The starting design is a 73-residue minibinder that lays two helices against Coq10, the mitochondrial coenzyme Q-binding protein of Schizosaccharomyces pombe. Its second helix makes most of the contacts, largely with hydrophobic residues, while the first helix, a loop and two strands supply the rest.

Target sequence: MAFRCTLRRLECYRASRLMPYKPSFLFSLISNVNEYERFVPFCQKSKVTEYDPKTGYPTKADLTVGFKGLCETFDSKVVCDPVALTVLADASHHRLFRRLKTHWSIEEASRGRVRVDLEVDFEFASKLHGMMSKFVGSSVASEIIQGFVQQAKIKHKLESENEK

Starting binder: SKEEKMMQIADAMVDAYKKAKAENGEEEDDDDEEFTVTFPNGNEVVMTRLMVLAFLAMEAAIAPAYLLEEEEQ

The predicted pose of the binder on its target:
């Protein structure tokens, strides 16, 4: 939480889903960053570059995102907490993003269901900020962004925050 | 499908970039070169290489939530 930020988050996407899986299964799936290239769209390569030797969980990973030869690699610090059932990835201070953090959390819900929460906290690099703002404000950008949010569950997350 | 729309959008962006790069030759840094992308709905947007990369990175960051609901079997 930046002290100098007068408004809350400049850019933050949230998604939440109820799933009929065990928490340990979901945690193992989310923490297995090496496999992201198999199912994450636009992830061309994923490689864990450092593991905690005591726990076996990733602590650093390289992710290459791209499409048809246009690509960019992000170095991420990873924190996997099997007690809290959270996975945090931090790829901040990149030429595209001043801040890019993902936070997964898993929480048991009623009826044996599990709630999986994803939060993406990002800030574009200064150079991109104006351009992305114009892009997001256009009718075409709105259509693209809605595709993202609808897939990630756009429900009441923003409305719940506004209601307060 | 939503995945197909996503791929169509990415395809439009990258194809426009490659076309612009071929027309301007090889020596440009490319990060700030502007090019016009025509999206499937017919709208045209001026973009740069950095904007396309930022879009792809955002998609990669949020996409795992979608895939968890469909284990492919």
């Amino acid at each position: 939480m930046a002290f100098r930020c007068t408004l809350r988050r400049l850019e933050c996407y949230r998604a939440s889903r109820l799933m009929p899986y065990k928490p340990s299964f979901l945690f193992s799936l989310i923490s297995n960053v090496n496999e992201y290239e198999r199912f994450v769209p636009f992830c061309q390569k994923s490689k864990v570059t450092e593991y905690d030797p005591k726990t076996g969980y990733p602590t650093k990973a390289d992710l290459t995102v791209g499409f048809k030869g246009l690509c960019e690699t992000f170095d991420s610090k990873v924190v996997c907490d099997p007690v809290a059932l959270t996975v945090l990835a931090d790829a901040s201070h990149h030429r595209l993003f001043r801040r890019l953090k993902t936070h997964w959390s898993i929480e048991e819900a009623s009826r044996g269901r599990v709630r999986v929460d994803l939060e993406v906290d990002f800030e574009f690099a200064s150079k991109l900020h104006g351009m992305m703002s114009k892009f997001v404000g256009s009718s075409v950008a709105s259509e693209i962004i809605q595709g993202f949010v609808q897939q990630a569950k756009i429900k009441h997350k923003l409305e719940s925050e506004n209601e307060k | 499908s939503k995945e197909e729309k996503m791929m169509q959008i990415a395809d439009a962006m990258v194809d426009a970039y490659k076309k612009a790069k071929a027309e301007n030759g090889e020596e440009e840094d490319d990060d700030d070169e502007e090019f016009t992308v025509t999206f499937p709905n017919g709208n045209e947007v001026v973009m740069t290489r950095l904007m396309v990369l930022a879009f792809l990175a955002m998609e990669a960051a949020i996409a795992p939530a979608y895939l968890l609901e469909e284990e492919e079997q």

The first helix rests on target F42 and F67, and the second runs past target L70, F97 and W104. In the loop, binder D31 and D32 form salt bridges with target R95 and K127. Every structure and outcome here is computed, and none has been measured at the bench.

Would you expect L50F, A60L and A63T to destabilise the complex?

Prediction: Yes, the complex is likely destabilised. Binder F50 spreads onto target R95 and L96, and L60 reaches target V40 and C43, but position 63 leaves target P41 for A141, S142 and I144. The binder shifts, and its V14 loses target F67. Local gains may be costing it the fit elsewhere.

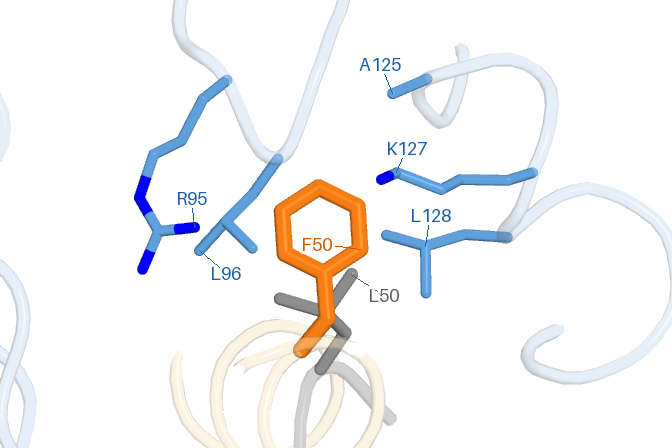
L50F beside target R95, L96, K127 and L128, with the old side chain gray, the new one orange and target residues blue. The close-ups each come from a single predicted structure, whose polar contacts are dashed; only those that persist from model to model count as bonds in the text.

Are Y17L and L56F likely to be harmful to binding?

Prediction: Yes, likely harmful. Binder L17 keeps the contact with target L70, and the larger F56 adds target V65 and L70. The binder moves, however, and its K18 loses a hydrogen bond to the backbone of target K68. The ring may need more room than the original arrangement offers.

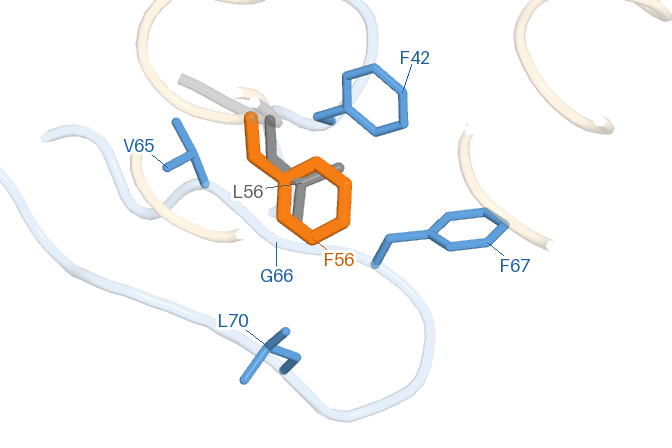
L56F among target F42, V65, G66, F67 and L70.

Do A60F, A65L and E72A sacrifice predicted binding strength?

Prediction: No, modelled strength improves, and this variant becomes the working design. Where binder A60 touched only target V65, phenylalanine also reaches Y36, V40, F42, C43 and L63, apparently filling a hydrophobic pocket. Binder L65 turns a marginal contact into packing against target A15, R17 and W104. Binder A72 settles on target Y21 and forms a hydrogen bond to it through the binder backbone. Any of the three could contribute.

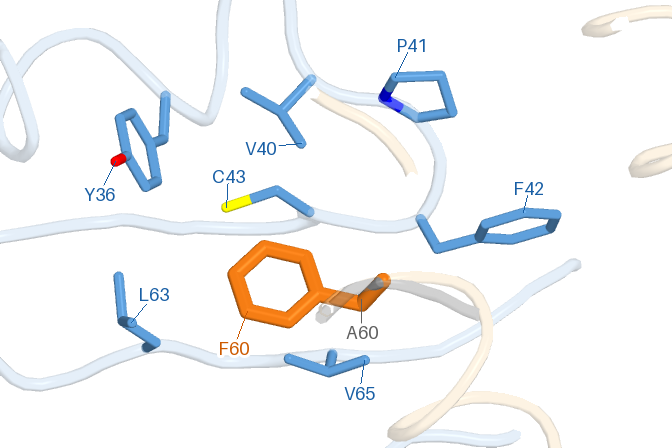
A60F with target Y36, V40, F42, C43, L63 and V65.

Should we expect A57P, A63S and A72E to make the complex less stable?

Prediction: Yes, likely much less stable. Binder P57 still touches target F74 and F97, but proline lacks the backbone NH that a helix relies on and may distort this one. Binder S63 gains a hydrogen bond to the backbone of target P41, while restoring glutamate at 72 gives up most of the hold on target Y21.

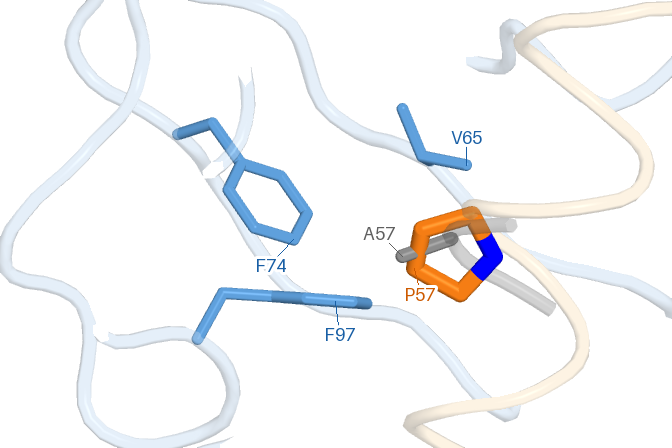
A57P next to target V65, F74 and F97.

Is the combination of D32Q, E59L, Y66F and E69W likely to harm binding?

Prediction: No, likely neutral, so the working design stays. Binder W69 gains broad contact with target R17, M19, L26 and W104, and L59 adds target I144. In exchange, D32Q removes the salt bridge to target K127, and Y66F drops a hydrogen bond to the backbone of target V149. The gains and losses may cancel.

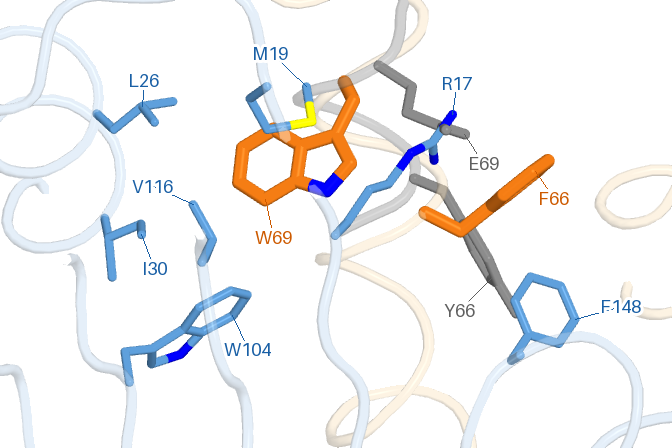
E69W and Y66F with target R17, M19, L26, W104 and F148.

Do M7E, I9M, D11S and E59G give up any modelled binding strength?

Prediction: No, computed strength is about preserved, though the mutations are not kept. Binder E7 loses target F42 and G59 only grazes it, while position 9 moves from target F148 to E143 and I144. Binder S11 replaces the salt bridge to target K68 with a hydrogen bond, suggesting that a neutral partner can serve this lysine.

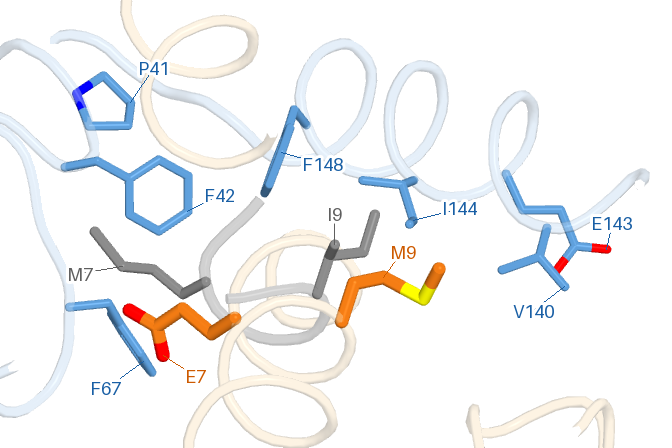
I9M and M7E near target F42, F67, E143, I144 and F148.

Would you expect D31W, E34W, M51Y and E70R to destabilise the complex?

Prediction: Yes, it is likely destabilised severely. Both tryptophans find hydrophobic surface around target M131, but the loop loses its salt bridges to target R95 and K127. Binder position 51 leaves target M131 and F135 for I144 and F148, R70 finds no lasting partner, and the binder shifts. The added bulk may be forcing a poorer placement.

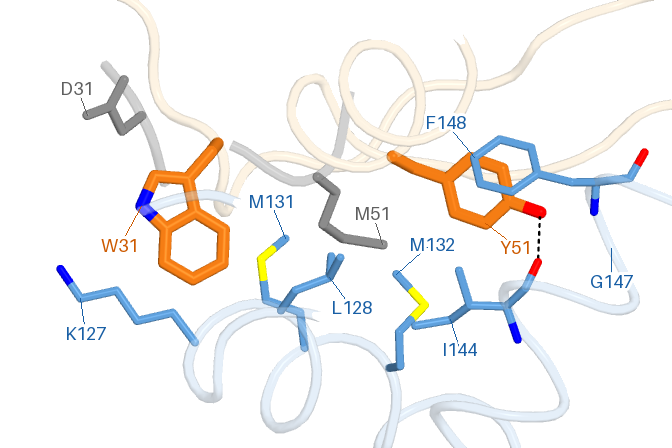
M51Y and D31W with target K127, L128, M131, M132, I144 and F148.

Are M7K, D11S and E34P likely to hurt binding?

Prediction: No, likely neutral, and the working design is unchanged. Binder K7 keeps target F67 but loses F42, S11 again forms a hydrogen bond to target K68, and P34 stays clear of the interface. Although the binder repositions, position 7 has now accepted either charge, so its methionine seems dispensable.

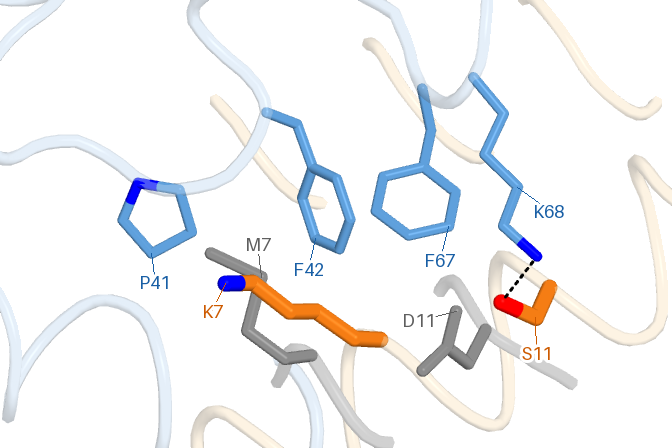
M7K and D11S beside target P41, F42, F67 and K68.

Do I62W, E69Q and E71I come at a cost in predicted binding strength?

Prediction: Yes, modelled strength is sacrificed. Binder I62 lay against target Y13 and L118, whereas tryptophan meets target I145 instead, perhaps because it cannot fit the same space. Binder Q69 and I71 pick up contacts including target R17 and Y21, but on the first helix V14 and Y17 both lose target L70.

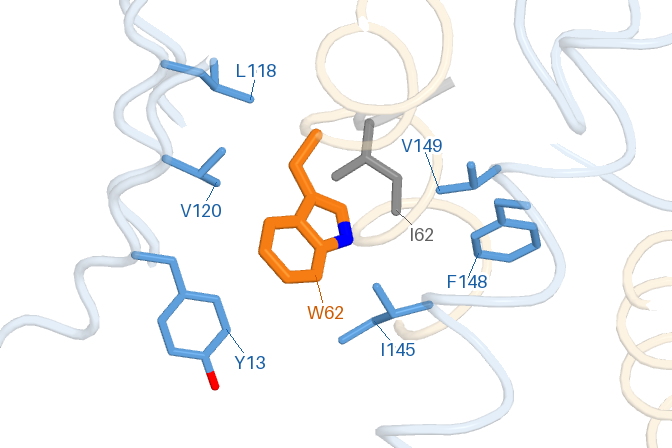
I62W with target Y13, L118, V120 and I145.

Would D11S and N43E be expected to destabilise the complex?

Prediction: No, the complex is likely stabilised, and both mutations join the working design. Binder E43 keeps its contact with target V140 and adds hydrogen bonds to target S139 and the V140 backbone. Binder S11 once more bonds to target K68. Since D11S appeared in two neutral variants, the longer reach of glutamate is the likelier explanation, although it is not tested alone.

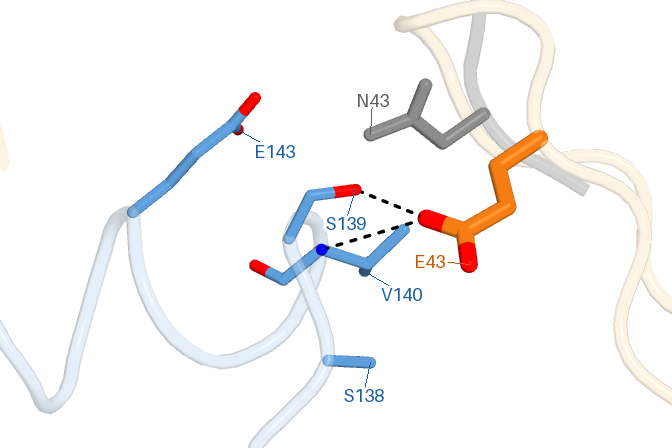
N43E alongside target S138, S139, V140 and E143.

Are I9M, M58I, E59Q and E71M likely to be harmful to binding?

Prediction: No, likely neutral, and the set is not adopted. Binder I58 meets the same aromatic cluster as methionine, target F97, F122 and F124, and Q59 stays on target F42. Binder M9 keeps target I144 while losing V140, and M71 only brushes target Y21. Largely similar contacts fit a similar result.

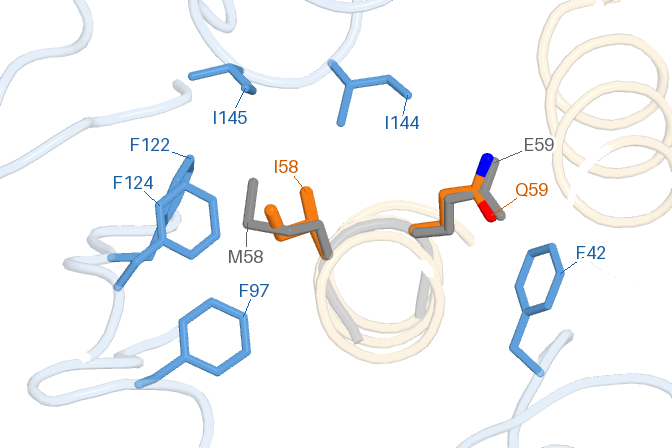
M58I and E59Q with target F42, F97, F122 and F124.

Do I9M and A22K sacrifice computed binding strength?

Prediction: Yes, predicted strength falls. Binder M9 again loses target V140, and M6 comes off target I144, while position 22 has no lasting target contact before or after. Those same losses occurred in the previous, neutral variant, so the contacts do not explain the decline.

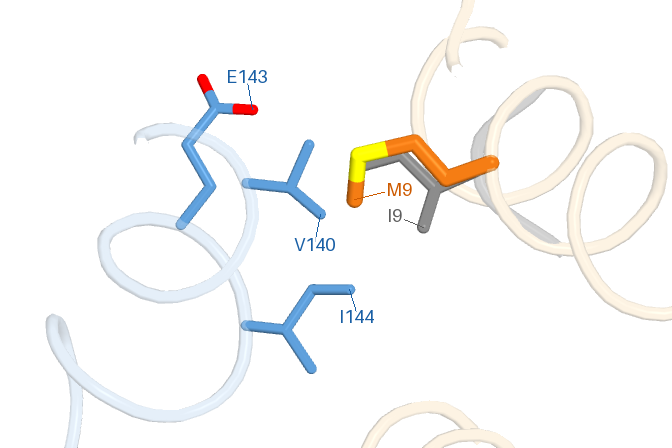
I9M near target V140, E143 and I144.

Would you expect E3V, P64Y, Y66L and A72F to leave the complex less stable?

Prediction: No, stability likely stays about the same, and the working design stands. Binder V3 settles on target P41, and Y64 reaches target I30, Y36 and F39 and bonds to the L29 backbone. Possibly offsetting this, Y66L gives up target F148 and a hydrogen bond to I144, and A72F loses the backbone bond to target Y21.

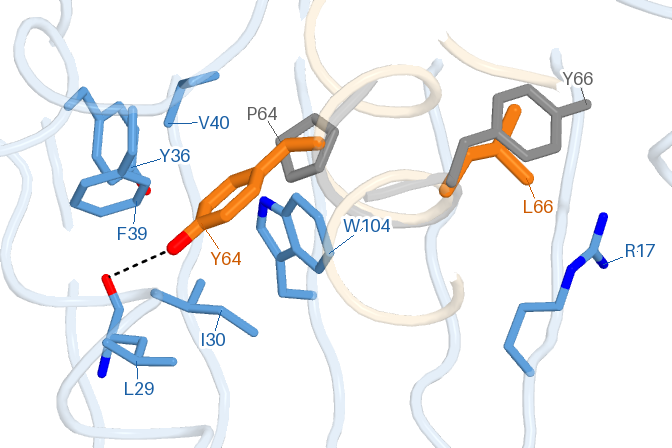
P64Y and Y66L with target R17, L29, I30, Y36, F39 and W104.

Is binding likely to suffer from K5Y, I9N, S11Q and A57N?

Prediction: Yes, they are likely slightly harmful. Binder Y5 and Q11 form hydrogen bonds to target E143 and K68, but N9 lets go of target V140 and I144. Binder N57 bonds to target H94 while losing F74. Both asparagines put polar groups where hydrophobic packing used to be, a plausible source of the small penalty.

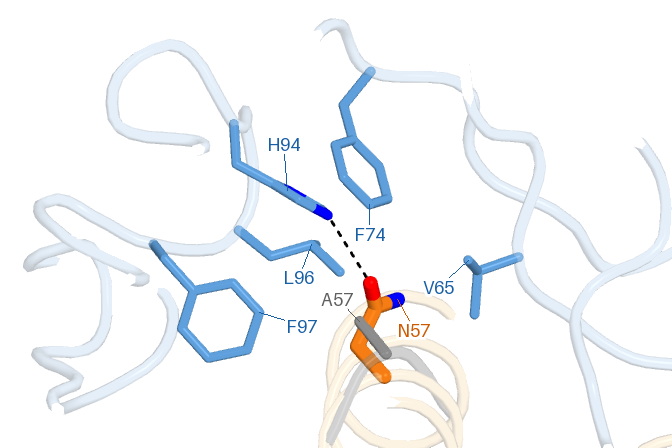
A57N among target V65, F74, H94 and F97.

Do E43N and E59G give up predicted binding strength?

Prediction: Yes, modelled strength drops. Back as asparagine, binder position 43 trades its hydrogen bonds to target S139 and V140 for one to E143, and G59 retains little contact with target F42. E59G was tolerated in an earlier combination, so this adds support, short of proof, for glutamate at 43.

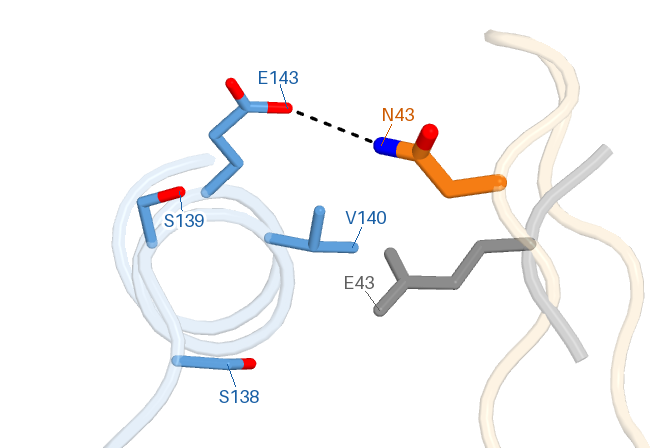
E43N beside target S138, S139, V140 and E143.

Should we expect M7Q, I9M and M58I to destabilise the complex?

Prediction: Yes, it is likely destabilised a little. Binder Q7 keeps target F42 but loses P41 and F67, and M9 again loses target V140, while I58 holds on to its aromatic neighbours. Thinner packing along the first helix may be responsible, though similar losses were tolerated before.

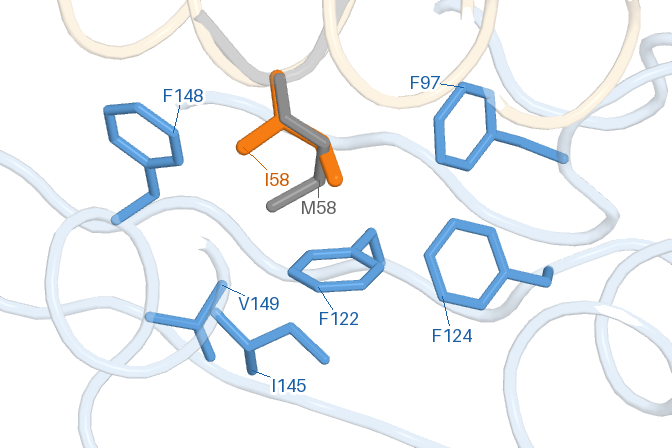
M58I facing target F97, F122 and F124.

Are M7Q, E59Q, L67V and E71M likely to harm binding?

Prediction: No, likely slightly beneficial, and all four enter the working design. Binder Q59 keeps target F42 and adds I144, which binder F55 now touches too. An uncharged side chain may sit more easily there, although E59Q was also part of a neutral variant. Binder V67 stays on target P41, while Q7 and M71 make only glancing contact. No single mutation clearly accounts for the gain.

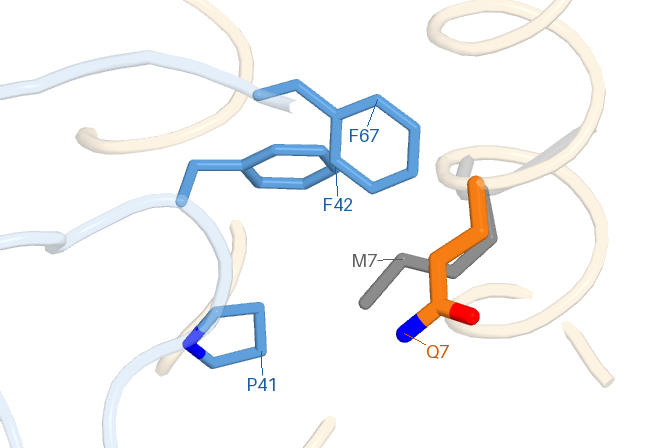
M7Q near target P41, F42 and F67.

Do A10W, F39I, V52W and M58I sacrifice modelled binding strength?

Prediction: Yes, predicted strength falls sharply. Binder A10 fitted against target F42 and F67, but tryptophan loses F42 and extends to target F148 and Q151. Binder W52 also reaches target F148, and M6 comes off target F42. Meanwhile, binder I39 loses target F135, and I58 loses target Y13 and V136. Two large rings in place of small side chains may crowd the interface.

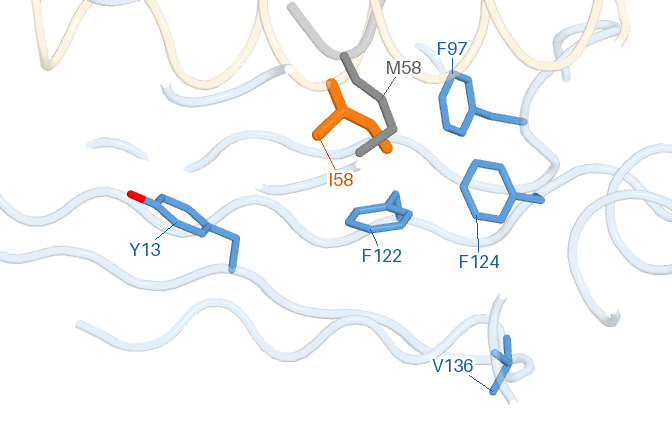
M58I with target Y13, F97, F122, F124 and V136.

Would you expect E34P and V52I to destabilise the complex?

Prediction: No, stability likely stays about the same, and neither mutation is kept. Binder P34 sits in the loop without a regular target partner, and I52 rests on target L70 just as valine did. One extra carbon appears easy to accommodate here.

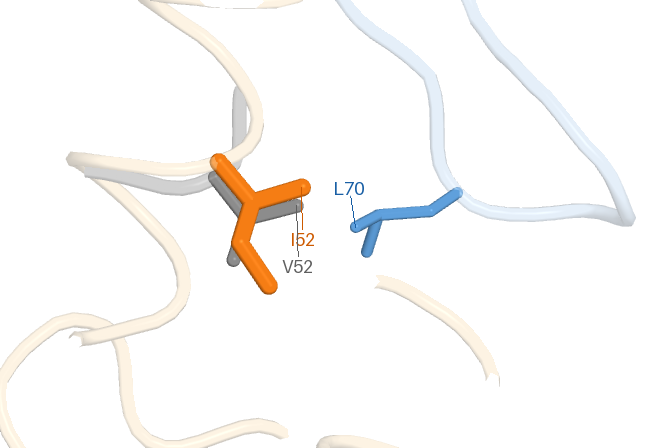
V52I next to target L70.

The best design overall is the one completed by M7Q, E59Q, L67V and E71M, which also carries A60F, A65L, E72A, D11S and N43E. It is predicted to bind far better than the starting design, and its interface is modelled with confidence.

Final binder: SKEEKMQQIASAMVDAYKKAKAENGEEEDDDDEEFTVTFPNGEEVVMTRLMVLAFLAMQFAIAPLYVLEEMAQ

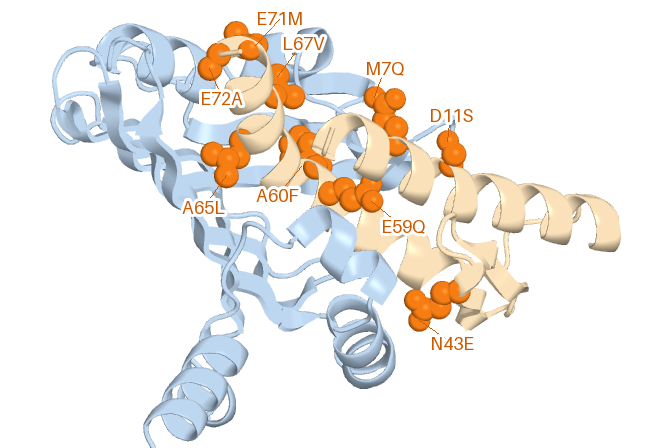
The whole final complex, with the target pale blue, the binder pale orange and side chains that differ from the start shown as orange spheres.

The predictions favor a binder whose second helix presents a long, closely fitted hydrophobic surface. Binder L50, M51 and F55 cover the target helix around L128, M132 and F135, L56 meets target F42 and F67, and M58 sits among target F97, F122 and F124. Further along, they favor three residues that arrived together: an aromatic ring at 60 for the pocket by target Y36 and V65, leucine at 65 against target W104, and alanine at 72 beside target Y21. On the first helix, hydrophobic residues at 6, 9 and 10 cover target F42, F67 and I144.

Around that core, the preferred design has glutamate at 43 for target S139 and the V140 backbone, a hydrogen-bonding residue at 11 for target K68, and acids at 31 and 32 for target R95 and K127. Binder positions 7 and 59 appear more forgiving.

The warnings all come from combined mutations, but they point away from proline at binder position 57, tryptophan at 10, 52 or 62, and bulky rings at 31 and 51. Larger side chains often collect new contacts in variants that fare worse overall, so the predictions favor added size only where the rest of the binder can keep its fit.